Designing an antibody against a Pseudomonas COG4315 lipoprotein

The target is a predicted lipoprotein of the COG4315 family from Pseudomonas, possibly just one domain of it. Its site is mostly loop, including Tyr103 to Ser106 and Glu116 to Val119. Helical residues Asn60, Cys61, Gln63 and Lys64 and strand residues Phe47 and Trp120 also contribute.

Target sequence: MRLLPYLALLSLCSLSACGSAMAPATSAQTDKGPVLVDGKGMTLYTFERDKNGQSLCNGNCLQKWPALLAPDGAQPHGDWTVITRRDGALQWAYKGQPLYTWYQDSKPGETTGDNEGDVWHLARP

Starting antibody Fv: VH: QVQLQQWGAGLLKPSETLSLTCGVYGESLGGKVWSWVRQPPGKRLEWIGEINYKKITIYHPSLKSRVTISLDMSKNQFSLNLTSVTAADTAVYFCARHDKPLGWAADPWGQGTLVTVSS VL: DIQMTQSPSFVSASVGDRVTITCRASQGIGRSLAWYQQKPGKAPKLVIYAGSKLHSGVPSRFSGSGSGTEFTLTISSLQPEDFATYYCQHNYDDISFGQGTKLEIK

All structures and binding outcomes here are computed, with nothing measured in the laboratory. Residues are numbered sequentially along each chain. Each design is made from, and compared with, the best so far, called the template.

1. The first design combines heavy-chain E50W and I58Q. Glu50 forms a salt bridge with target Lys64 and a hydrogen bond to Tyr103, while Ile58 rests against target Gln63 and Tyr103. Predicted binding is greatly reduced, and the starting antibody remains the template. No reliable pose emerges; losing the charge pair, the hydrophobic contact or both could be responsible.

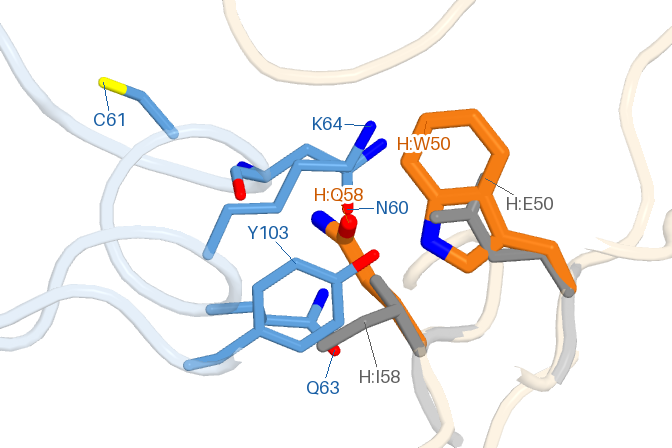
Heavy-chain E50W and I58Q, overlaid on the earlier pose near target Gln63, Lys64 and Tyr103, with old side chains gray, new ones orange and target residues blue. Dashes in these pictures mark polar contacts in a single prediction; only those that persist from model to model count as bonds in the text.

2. Light-chain Y92F and I95S alter CDR-L3. Tyr92 lies against target Glu116 and hydrogen-bonds to Lys64 through its backbone; Ile95 only grazes Lys64. Computed binding rises sharply, making this the template. Phe92 packs against target Phe47 and Val119, Ser95 has no steady contact, and heavy-chain Ile58 and Tyr59 now reach target Asn60. Shedding the hydroxyl may favor this hydrophobic patch, though neither mutation is tested alone.

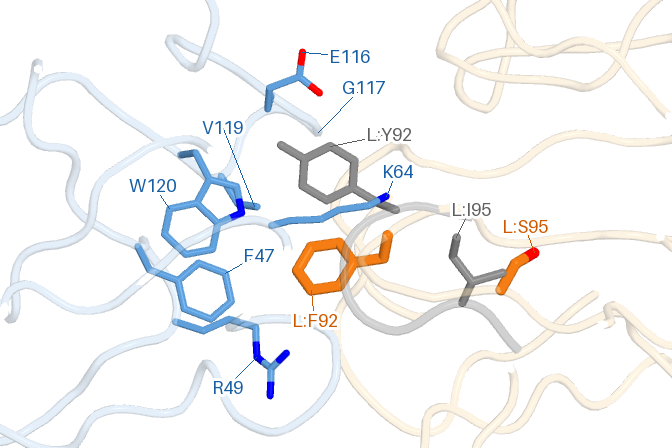
Light-chain Y92F and I95S with target Phe47, Lys64, Glu116 and Val119.

3. Light-chain F92W enlarges the ring that touches target Phe47 and Val119. The design is predicted to bind much worse and is dropped. Trp92 keeps both partners, but the heavy-chain contacts with target Asn60 disappear, as does a backbone hydrogen bond from light-chain Arg31 to target Gly117. The bulkier ring probably shifts the antibody's seating.

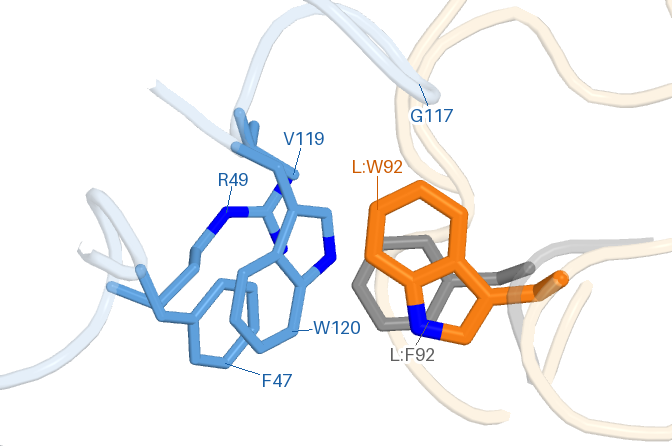
Light-chain F92W with target Phe47 and Val119.

4. Next come heavy-chain Y53I and K100G. Tyr53 brushes target Gln104 and Ser106; Lys100 hydrogen-bonds to the target's Thr112 backbone and pairs with Glu116. Predicted binding falls steeply, so the template stays. The complex has no dependable pose. Removing lysine's charge is a plausible cause, but Ile53 may contribute.

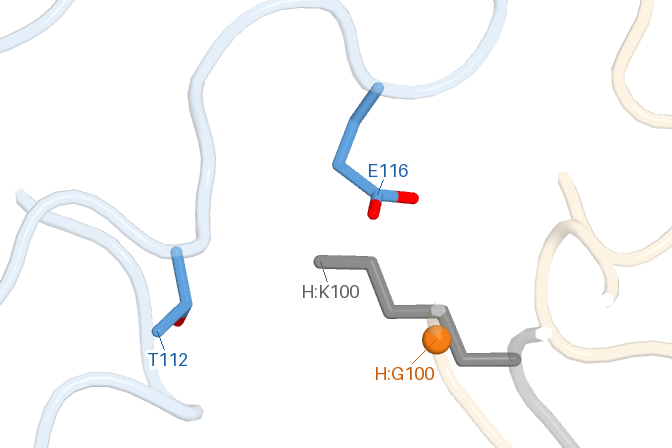
Heavy-chain K100G with target Thr112 and Glu116.

5. This design pairs light-chain G30T and D93F. Gly30 scarcely meets target Gly117 and Val119, while Asp93 touches target Cys61 and makes a backbone hydrogen bond to Lys64. Predicted binding is improved, and both mutations enter the template. Thr30 hydrogen-bonds to the target's Gly117 backbone and packs against Gly117 and Asp118. Phe93 keeps the old contacts and adds target Phe47 and Trp120. Either residue could help by covering more surface.

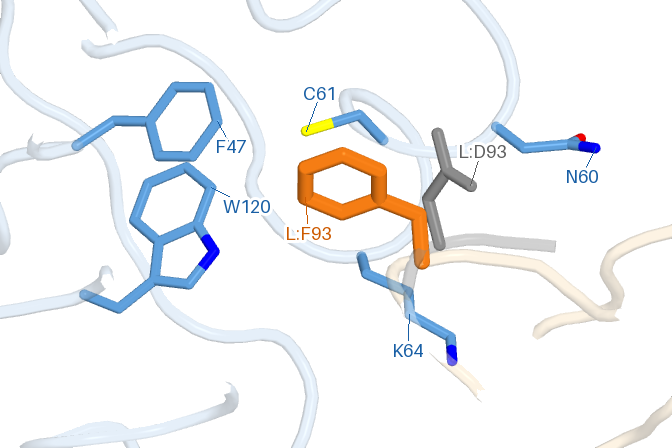
Light-chain D93F with target Phe47, Cys61, Lys64 and Trp120.

6. Heavy-chain I58Q returns with light-chain T30I. Ile58 now lies against target Asn60, Gln63 and Lys64, and Thr30 holds the target's Gly117 and Asp118. Computed binding goes far down, and neither mutation is kept. The pose is uncertain. Isoleucine lacks threonine's hydrogen-bonding hydroxyl and glutamine makes position 58 polar, so either change could be costly.

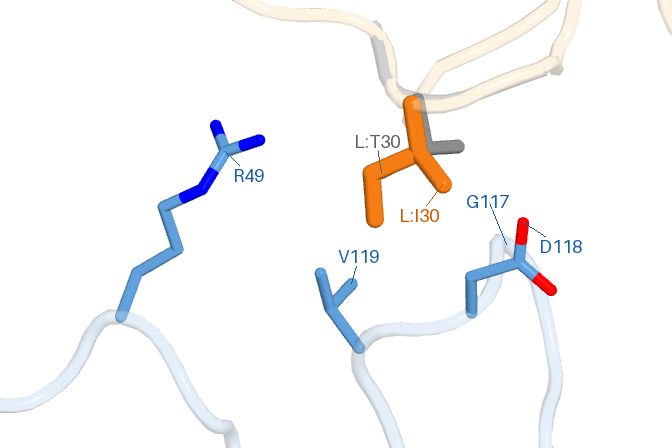
Light-chain T30I, overlaid on the earlier pose near target Gly117, Asp118 and Val119.

7. Heavy-chain P101A and light-chain K53N replace two residues with no steady target contact. Predicted binding is essentially unchanged, and the template is retained. The replacements make no lasting contacts either, which probably explains the indifference.

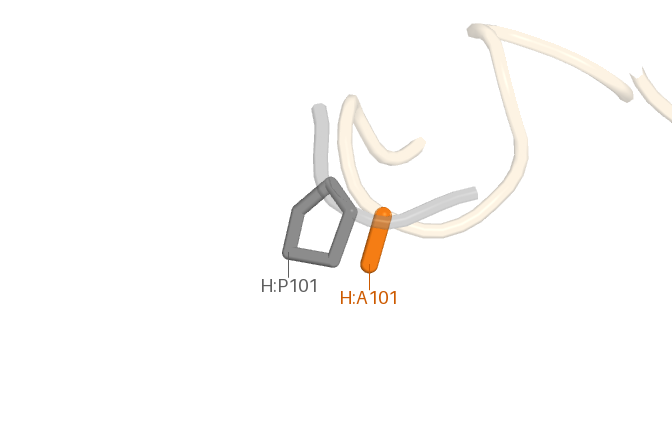
Heavy-chain P101A, with no target residue near enough to draw.

8. Light-chain F93H swaps the ring nestled against target Phe47, Cys61 and Trp120. This design is predicted to bind better and becomes the template. His93 preserves the packing and the backbone bond to target Lys64, and adds a hydrogen bond to Trp120. Its flat ring carries nitrogens, so it seems to supply both shape and a polar partner.

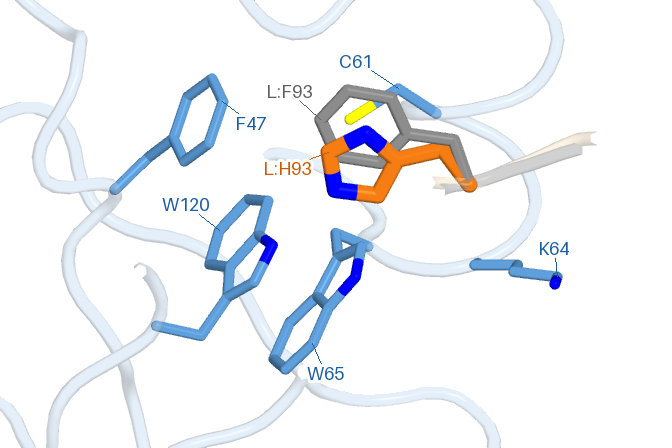
Light-chain F93H with target Phe47, Cys61, Lys64 and Trp120.

9. Light-chain T30S trims the residue on target Gly117 and Asp118, while H93D replaces the ring on target Phe47, Cys61 and Trp120. Predicted binding is strongly reduced, so both are discarded. Ser30 hydrogen-bonds to Gly117 and Asp118 but no longer packs there, and Asp93 loses Phe47 and Trp120. Polar contacts apparently cannot replace the combined loss of packing.

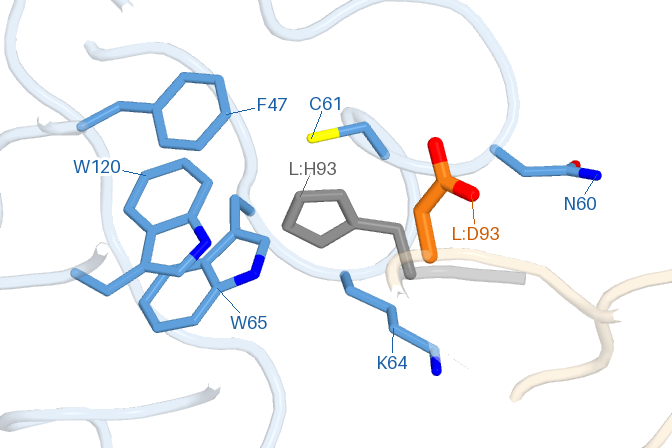
Light-chain H93D with target Phe47, Cys61 and Trp120.

10. Heavy-chain K100Y accompanies light-chain G28Y. Lys100 engages target Thr112 and Glu116, and the Gly28 backbone hydrogen-bonds to target Arg49. Computed binding drops substantially, leaving the template in place. Tyr100 merely leans on Glu116, and Tyr28 on Arg49. Trading a salt bridge and hydrogen bonds for ring contacts probably suits these charged partners poorly.

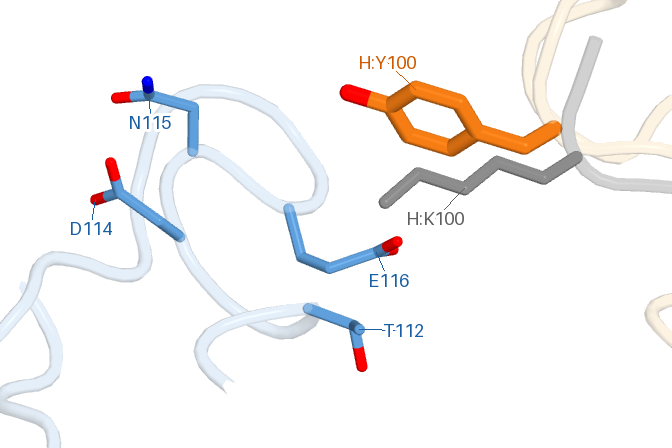
Heavy-chain K100Y with target Thr112 and Glu116.

11. Heavy-chain V33F changes a residue skimming target Tyr103 and Gln104, and light-chain T30W changes the one bonded to the target's Gly117 backbone. The pair is predicted to bind far worse and is set aside. Phe33 finds no steady partner. Trp30 covers target Gly117, Asp118 and Val119 without the hydrogen bond, and light-chain Gly28 and Phe92 lose target Arg49. Either large ring may disturb the fit.

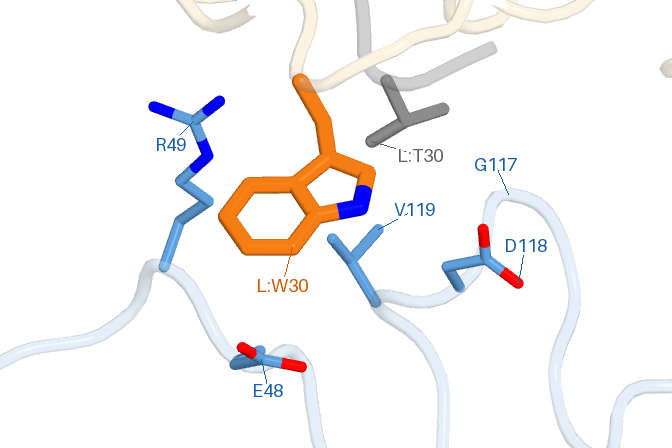
Light-chain T30W with target Arg49, Gly117, Asp118 and Val119.

12. Heavy-chain K54I replaces a lysine that hydrogen-bonds to the backbone of target Tyr103 and Asp105. Predicted binding is reduced, and Lys54 stays. Ile54 makes only glancing contact with target Tyr103 and Ser106, presumably because a shorter, nonpolar side chain cannot donate to backbone carbonyls.

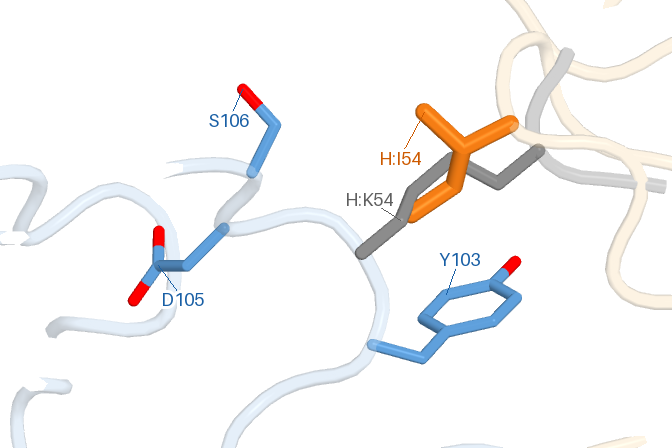
Heavy-chain K54I with target Tyr103, Asp105 and Ser106.

13. Light-chain R31H and H93W replace the salt-bridge partner of target Asp118 and the ring on target Phe47, Cys61 and Trp120. Computed binding goes down, and the template stands. His31 offers Asp118 only a hydrogen bond. Trp93 packs against target Asn60 and Cys61 but loses Phe47 and Trp120, suggesting it is too large. The missing charge could matter too.

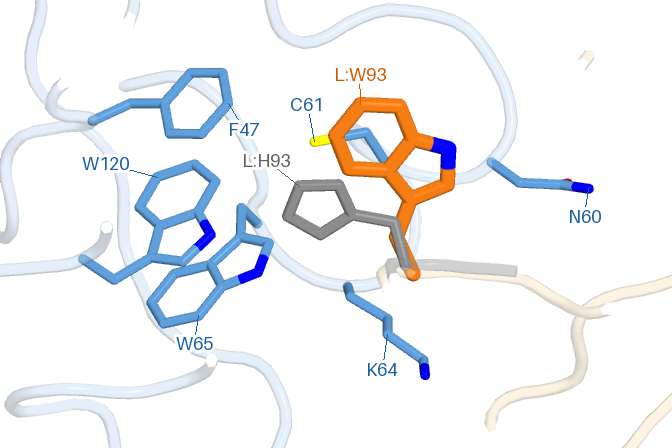
Light-chain H93W with target Phe47, Asn60, Cys61 and Trp120.

14. Heavy-chain Y53F and G103S come together. Tyr53 now hydrogen-bonds to the target's Gln104 backbone, while Gly103 has no steady contact. Predicted binding is improved, and both are kept. Phe53 packs against target Gln104 and Ser106, and heavy-chain Gly31, Asn52 and Trp104 gain contacts with Gln104. The loop may settle more closely, although Ser103, still without a steady partner, could act indirectly.

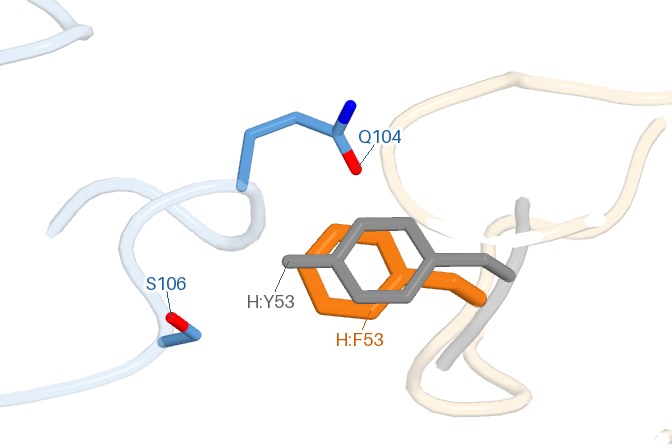
Heavy-chain Y53F with target Gln104 and Ser106.

Design 14 is the best overall, predicted to bind far better than the start, with a confidently modelled interface. It carries heavy-chain Y53F and G103S and light-chain G30T, Y92F, D93H and I95S.

Final sequence: VH: QVQLQQWGAGLLKPSETLSLTCGVYGESLGGKVWSWVRQPPGKRLEWIGEINFKKITIYHPSLKSRVTISLDMSKNQFSLNLTSVTAADTAVYFCARHDKPLSWAADPWGQGTLVTVSS VL: DIQMTQSPSFVSASVGDRVTITCRASQGITRSLAWYQQKPGKAPKLVIYAGSKLHSGVPSRFSGSGSGTEFTLTISSLQPEDFATYYCQHNFHDSSFGQGTKLEIK

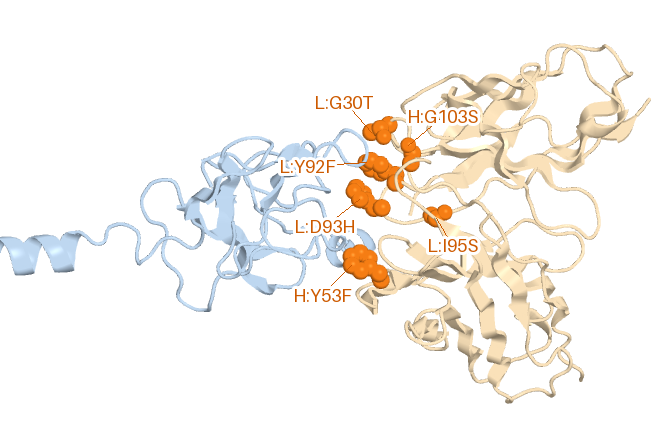
The final complex, with the target pale blue, the antibody pale orange and side chains that differ from the start as orange spheres.

The predictions favor modest rings in CDR-L3: light-chain Phe92 beside target Val119 and Arg49, and His93 packing against target Phe47, Cys61 and Trp120 while hydrogen-bonding to Trp120. On the heavy chain, they favor Lys54 donating to the target's backbone. With less certainty, because these positions change only in pairs, they favor light-chain Thr30 at target Gly117, heavy-chain Phe53 at Gln104 and heavy-chain Ile58 at Asn60 and Gln63.

The favored designs also keep three salt bridges: heavy-chain Glu50 to target Lys64, heavy-chain Lys100 to Glu116, and light-chain Arg31 to Asp118. The predictions argue against removing these charges or enlarging side chains for bulk alone, since every design that introduces tryptophan is predicted to bind worse.